# Editing a nanobody against a DUF2780 domain protein

The target was a DUF2780 domain-containing protein from Spirosomataceae.

Target sequence: MKKVFLVFGLLILGLSAQSQSLDGLLDNVMSLQKKGDNAGLSSAISQLSSGIETEANDTGGDFKAGLLSQAANLSKLAPLASSGMVKEGPLKKIINTVKLMLGANRIGNMLGGGSGLIGKAAALKSGLSLMQGGSSILGSKSGGLNDLIGGAMGNVNKLDGGGLAAKAAEKALPSQLGGILSMAKGIL

Starting nanobody, numbered sequentially along the chain: QLQLQESGPGLVKPSETLSLTCTVSGGSVGSIQYSWGWIRQPPGKGLEWIGHIDFDGDTYYNPSLENRVTISVDTSKNQFSLKLSSVTAADTAVYYCARGPFIWDLIDPDSFDYRGQGTLVTVSS

Predicted starting complex, target first:
Amino acid sequence: MKKVFLVFGLLILGLSAQSQSLDGLLDNVMSLQKKGDNAGLSSAISQLSSGIETEANDTGGDFKAGLLSQAANLSKLAPLASSGMVKEGPLKKIINTVKLMLGANRIGNMLGGGSGLIGKAAALKSGLSLMQGGSSILGSKSGGLNDLIGGAMGNVNKLDGGGLAAKAAEKALPSQLGGILSMAKGIL
Amino acid sequence: QLQLQESGPGLVKPSETLSLTCTVSGGSVGSIQYSWGWIRQPPGKGLEWIGHIDFDGDTYYNPSLENRVTISVDTSKNQFSLKLSSVTAADTAVYYCARGPFIWDLIDPDSFDYRGQGTLVTVSS
């Protein structure tokens, strides 16, 4: 078992396994900065940069160019993080902007895929959850985006349940997601 | 297609306030991806970062200037502005407005990805 000891250091409590996904890294990077864990922060930023670049290139979408730009910005921050030079305020803004952009890109890709939304609940949930988290930096500029996200999440949660509720949710979601994407394009 | 255009008086008297406006076209000063800033180049010297403002109104100023600098945004006109008070001959420079990623609080003028043509402001003494 040749791989266990290197990776195991990052997976100390099972909870670490969830935080190693791109979404999990985005949710936890601020705690590394607050703890002053410079090496952990630098590693997390490098992994975010690589993960964002990979997903943007693999999935395309309307926000691909913006996501690649954010990945490049993050790669420049990683060495500065190891030296303790990455400040909380700017990092928080970058991370939440990435959450909004990545979430919007996932939603747009699911909506533009040409088939119905049944079976896409997991991708839509991940996209909407990212946008909900990232919208925290918008304050009064949210313009109702949080309410639209909440409404769409209610319908996405019904997609896996089958039957008439899933069909009704599938009918309502394209308009809700289109509104969310329109607002995201105006903000981003 | 992004354009940044500086405007304001080219001549300012010592002890007065230097006031410049940057008009943005082909983009929005309200975008959450960017910060909007001012840099300057005194004659025969390198670029100096003055400060910047983020989409949420947070401002960051060069510590050597911060007592004299105000940067503000007018989203209704798609403009941002610089006021530098109590100027002296040392403030004579070409002033540029600029856009950069909001991670560029590293105080490096080269972190801006777009800037205007620049406007010479002379402080006559």

Every structure and binding outcome here was predicted by computation, not measured.

## Trial 1: Leu106Glu

Leu106Glu, in the binder's CDR3 loop, was predicted to leave binding about the same. Leucine had only grazed target Leu80, and glutamate found no steady partner, so there was probably little to lose. The starting design remained the reference, the best design so far, on which each new edit was made.

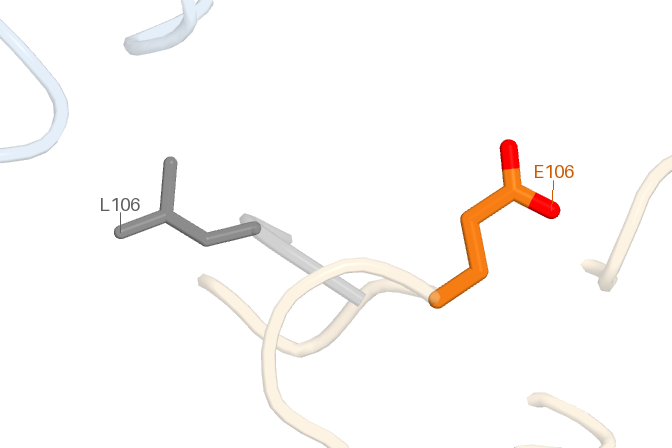
Leu106Glu, with the old binder laid onto the new pose, the old side chain gray and the new one orange; target residues, blue elsewhere, are too distant to be drawn. Only one of the repeated predictions is pictured each time, with dashes for its possible hydrogen bonds; only those that persist from model to model count as bonds in the text.

## Trial 2: Ile32Tyr

Ile32Tyr, in CDR1, was computed to be strongly unfavorable. Isoleucine had nestled among target Thr97, Leu138, Ile187 and Leu188, with a backbone hydrogen bond to Ile187. The variant could not be placed reliably on the target, perhaps because a rigid aromatic ring was too bulky for this mostly nonpolar site.

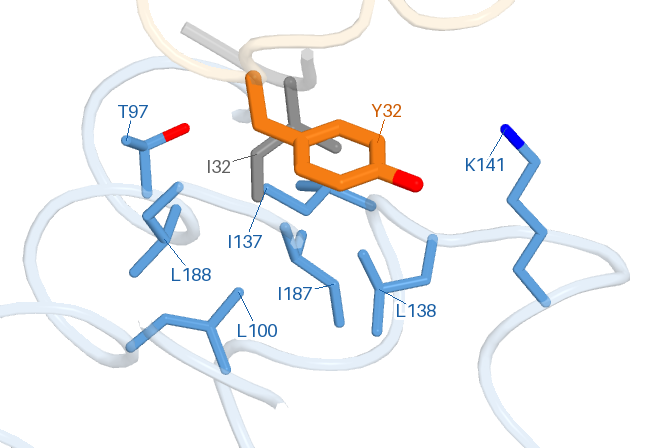
Ile32Tyr with target residues including Thr97, Leu138, Ile187 and Leu188.

## Trial 3: Phe55Gly

Predicted binding hardly moved with Phe55Gly in CDR2. The ring had rested against target Lys93 and Ile137, whereas glycine made a backbone hydrogen bond to target Lys141. Either the ring contributed little or the new bond made up for it.

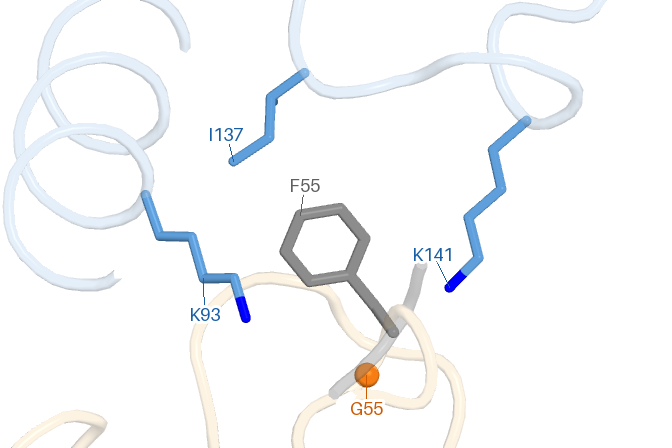
Phe55Gly with target Lys93, Ile137 and Lys141.

## Trial 4: Phe55Gln

Phe55Gln was also computed to be neutral. Like glycine, glutamine traded the ring's contacts for a backbone hydrogen bond to target Lys141, an interaction that needs no particular side chain. Binder Phe102 also lost touch with target Ile94.

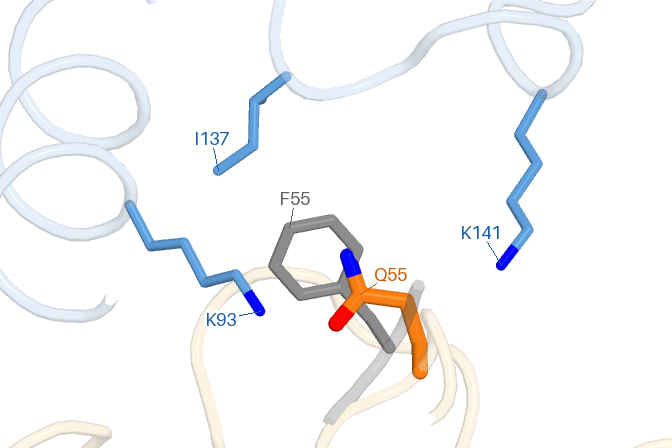
Phe55Gln with target Lys93, Ile137 and Lys141.

## Trial 5: Gln33Leu

Gln33Leu, in CDR1, was predicted to diminish binding sharply. Glutamine had leaned on target Met101 and hydrogen-bonded to the backbone of Leu188, the target's last residue. Leucine's side chain cannot form that bond, a plausible cause, although the variant's modeled position was too uncertain to confirm it.

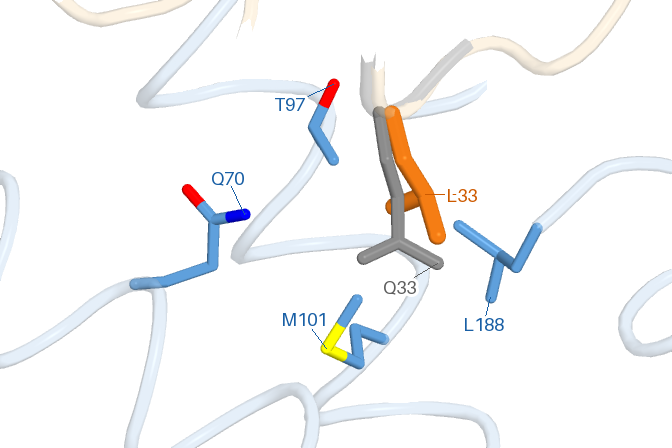
Gln33Leu laid onto the earlier design's pose, with target Gln70, Thr97, Met101 and Leu188.

## Trial 6: Tyr60Asn

Tyr60Asn, in CDR2, was predicted to boost binding, and the variant became the reference. Tyrosine had merely brushed target Lys93, and asparagine made no lasting contact. Elsewhere, binder Ile32 gained a backbone hydrogen bond to target Thr97. That bond had also appeared with the neutral Leu106Glu, so the contacts did not clearly explain the gain.

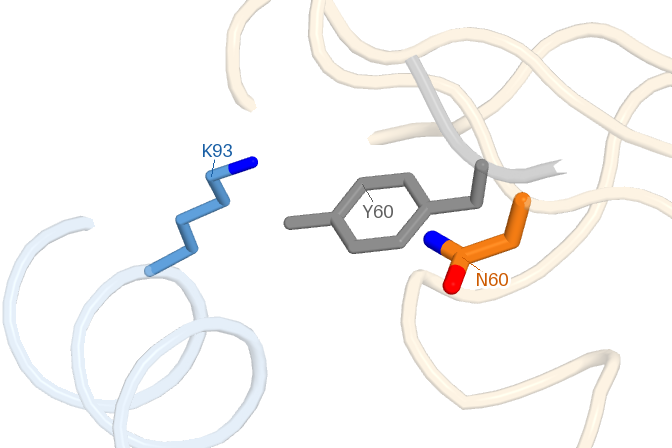
Tyr60Asn with target Lys93.

## Trial 7: Ser31Tyr

Ser31Tyr, in CDR1, made little difference to computed binding and was not kept. Serine's hydrogen bond to the backbone of target Leu188 gave way to a ring lying against Gly186, Ile187 and Leu188. Next door, binder Ile32 lost its bond to target Thr97 and its packing against Ile187. Gains and losses may have canceled.

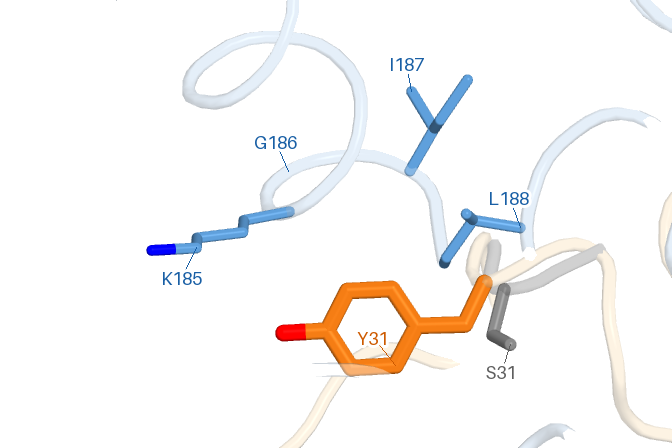
Ser31Tyr with target Lys185, Gly186, Ile187 and Leu188.

## Trial 8: Phe102Ile

Phe102Ile, in CDR3, was computed to be favorable and joined Tyr60Asn in the reference. Isoleucine kept phenylalanine's contacts with target Lys93 and Ile94 and added Pro90. The compact, branched side chain apparently suited this helical surface better than a flat ring, even though binder Ile32 lost its bond to target Thr97 and binder Leu106 slipped off target Leu80.

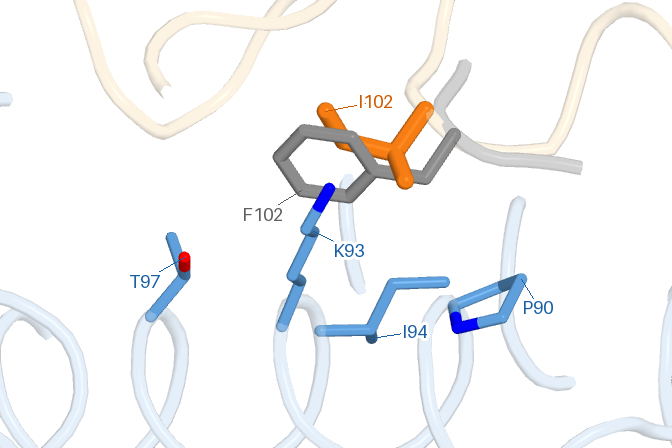
Phe102Ile with target Pro90, Lys93, Ile94 and Thr97.

## Trial 9: Asp54Tyr

Asp54Tyr, in CDR2, was predicted to boost binding and was carried into the reference. A salt bridge to target Lys93 became a packing contact with the same lysine. Meanwhile, binder Phe55 lost contact with Lys93, and binder Ile107 with target Lys76. Lysine has a long hydrocarbon stem beneath its charged tip. With binder Asp56 and Asp58 already pairing with the charge, covering the stem may have been worth more than another acid.

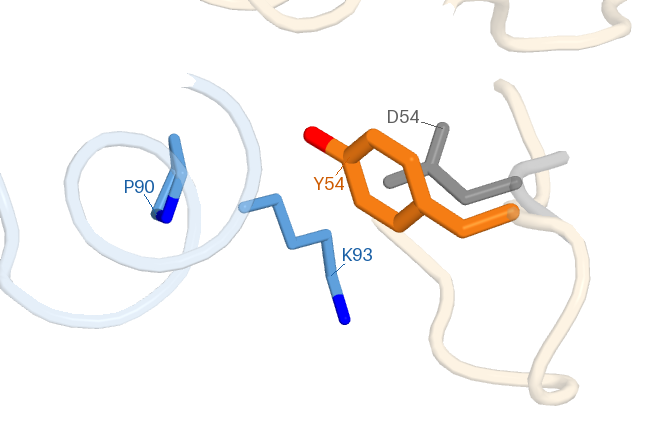
Asp54Tyr with target Pro90 and Lys93.

## Trial 10: Gln33Leu

On the updated reference, Gln33Leu was again computed to be highly unfavorable. Leucine still touched target Leu188 but lost the hydrogen bond to its backbone and the contact with target Met101. Binder Ser31 lost its own bond to Leu188 too, suggesting that glutamine helped hold this stretch of CDR1 in place.

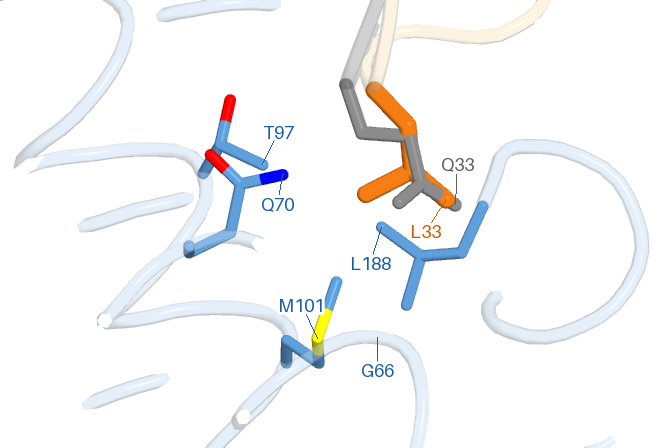
Gln33Leu with target Gly66, Gln70, Thr97, Met101 and Leu188.

## Trial 11: Phe55Asp

Phe55Asp left predicted binding essentially unchanged, and the reference stood. Phenylalanine had by now been touching target Ile137 and making a backbone hydrogen bond to Lys141; aspartate formed a salt bridge with that lysine instead. The position seemed to have several equally useful ways of meeting the target.

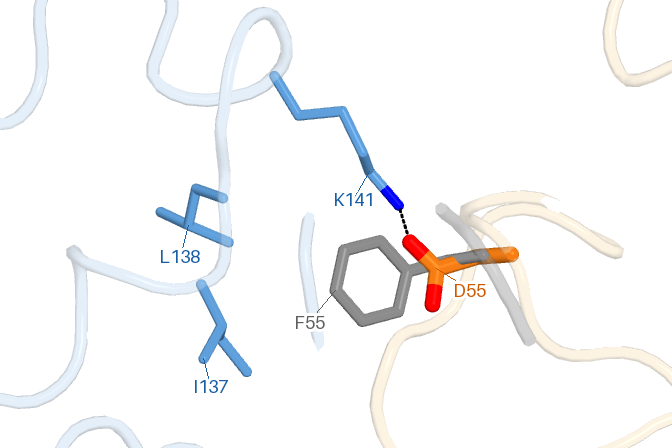
Phe55Asp with target Ile137, Leu138 and Lys141.

## Trial 12: Tyr54Arg

Tyr54Arg was predicted to diminish binding. Arginine lay against target Lys93 as tyrosine had, but placing one positive charge beside another probably carried a cost. Binder Ile102 also lost target Pro90, while binder Ile107 regained target Lys76.

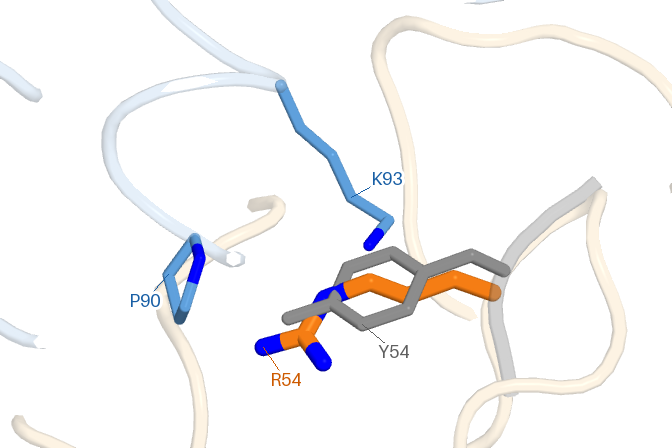
Tyr54Arg with target Pro90 and Lys93.

## Trial 13: Leu106Asp

Leu106Asp was computed to be very unfavorable. In this reference, leucine sat against target Leu80. Aspartate had no stable partner, though binder Ile103 picked up target Ile94. Glutamate had been tolerated when the leucine scarcely reached the target, so the nonpolar contact may have become more important since. The two trials differed in both acid and background, however, leaving the cause open.

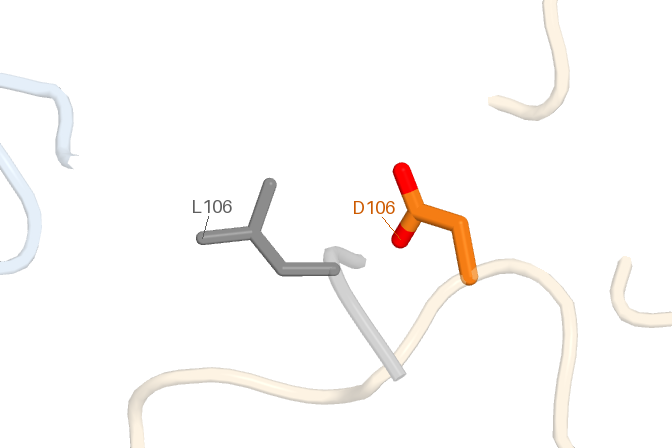
Leu106Asp, with the old binder laid onto the new pose and no target residue near enough to draw.

## Trial 14: Ile103Leu

Ile103Leu, in CDR3, was predicted to diminish binding. Isoleucine had touched target Asn73 and Leu77; leucine kept Leu77 but exchanged Asn73 for Pro90 and Ile94. Binder Ile32 also lost its packing against target Ile187. Since the two side chains are isomers, the position of the branch likely mattered.

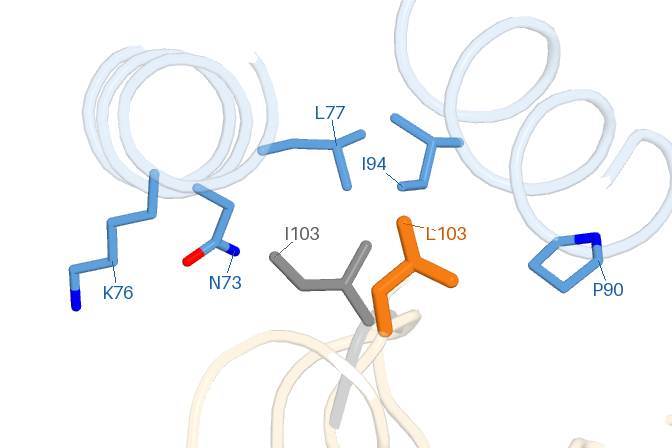
Ile103Leu with target Asn73, Lys76, Leu77, Pro90 and Ile94.

## Trial 15: Asp58Arg

Asp58Arg, in CDR2, was computed to be severely unfavorable. Aspartate had both rested against target Lys93 and formed a salt bridge with it. No dependable arrangement of the complex emerged with arginine, presumably because reversing the charge turned attraction into repulsion.

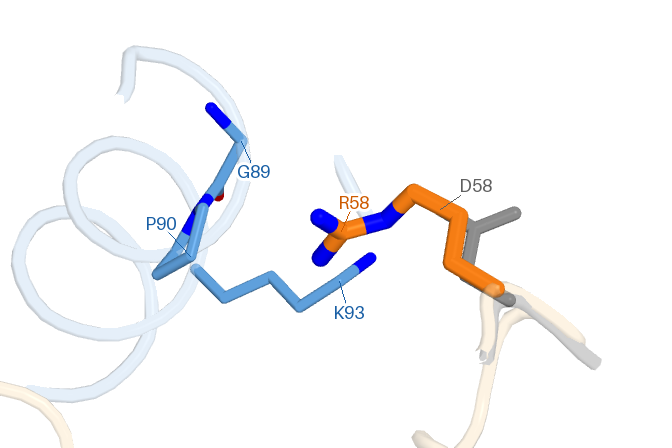
Asp58Arg laid onto the earlier design's pose, with target Gly89, Pro90 and Lys93.

## Trial 16: Gln33Tyr

Gln33Tyr was predicted to diminish binding greatly. Tyrosine preserved the packing against target Met101 and Leu188, yet neither it nor binder Ser31 hydrogen-bonded to the Leu188 backbone. Together with the leucine trials, this suggested that filling the space could not replace glutamine's well-placed amide.

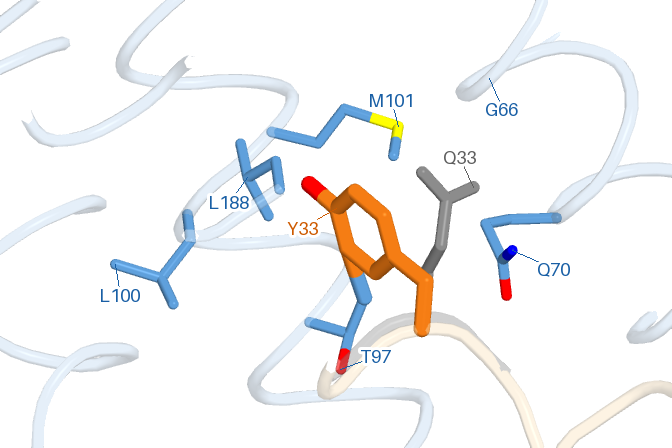
Gln33Tyr with target residues including Thr97, Leu100, Met101 and Leu188.

## Trial 17: Asp56Tyr

In CDR2, Asp56Tyr was computed to be strongly unfavorable. The salt bridge to target Lys93 gave way to ring contacts with Lys93 and Ile137. Binder Phe55 shifted from target Ile137 to Leu138 and Lys141, binder Ile102 swapped target Pro90 for Thr97, and binder Ile32 lost packing against target Ile187. The substitution favored at position 54 thus did not transfer, perhaps because this charge mattered more or the ring displaced its neighbors.

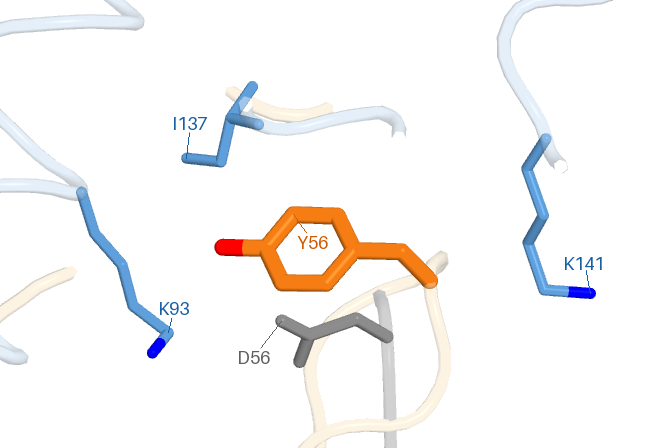
Asp56Tyr with target Lys93, Ile137 and Lys141.

## Trial 18: Ile32Met

Ile32Met was predicted to diminish binding. Methionine retained isoleucine's contacts with target Thr97, Ile187 and Leu188 and reached Asn96 and Leu138 as well. Binder Phe55 gained target Leu138, while binder Ile103 lost target Asn73. These contacts offered no clear explanation, though a flexible side chain may cost more to hold still.

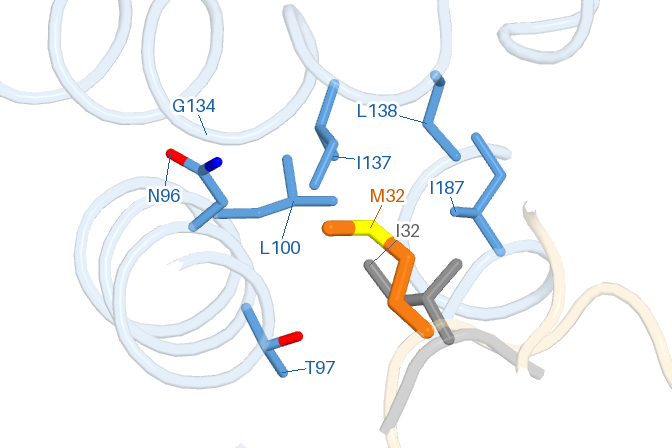
Ile32Met with target residues including Asn96, Thr97, Leu138 and Ile187.

## Asp54Tyr + Tyr60Asn + Phe102Ile

The best design of the series carried Asp54Tyr + Tyr60Asn + Phe102Ile. Together, these edits were predicted to boost binding greatly over the start, and the interface was modeled with confidence.

Final sequence: QLQLQESGPGLVKPSETLSLTCTVSGGSVGSIQYSWGWIRQPPGKGLEWIGHIYFDGDTNYNPSLENRVTISVDTSKNQFSLKLSSVTAADTAVYYCARGPIIWDLIDPDSFDYRGQGTLVTVSS

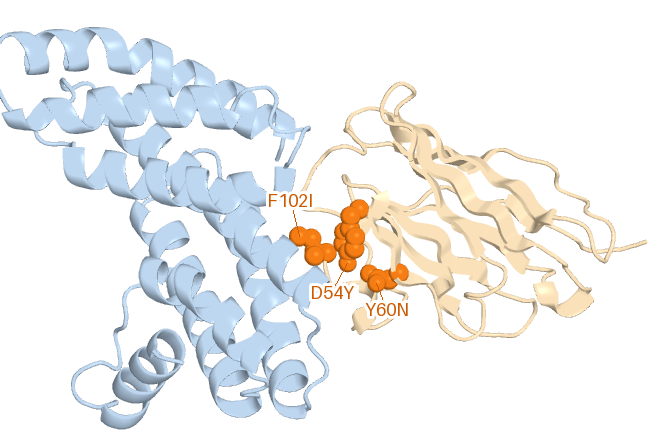
The whole final complex, with the target pale blue, the binder pale orange and the side chains that differ from the start as orange spheres.

## What this target wants from a binder

In CDR1, the predictions favored a close fit to the target's C-terminus: isoleucine at position 32, against target Thr97, Ile187 and Leu188, and glutamine at 33, hydrogen-bonded to the Leu188 backbone. In CDR2, they favored surrounding target Lys93, with aspartates at 56 and 58 for its charge and tyrosine at 54 for packing. In CDR3, they preferred branched nonpolar side chains on the target's helices: isoleucine at 102 and 103, and leucine at 106 where it reached target Leu80.

Binder position 55 accepted varied chemistry, 31 took serine or tyrosine, and asparagine was preferred to tyrosine at 60 for no clear structural reason. The predictions argued against arginine beside target Lys93, tyrosine at binder position 56, aspartate at 106, longer or bulkier side chains at 32, and giving up the hydrogen bond at 33. Touching more of the target did not by itself improve predicted binding.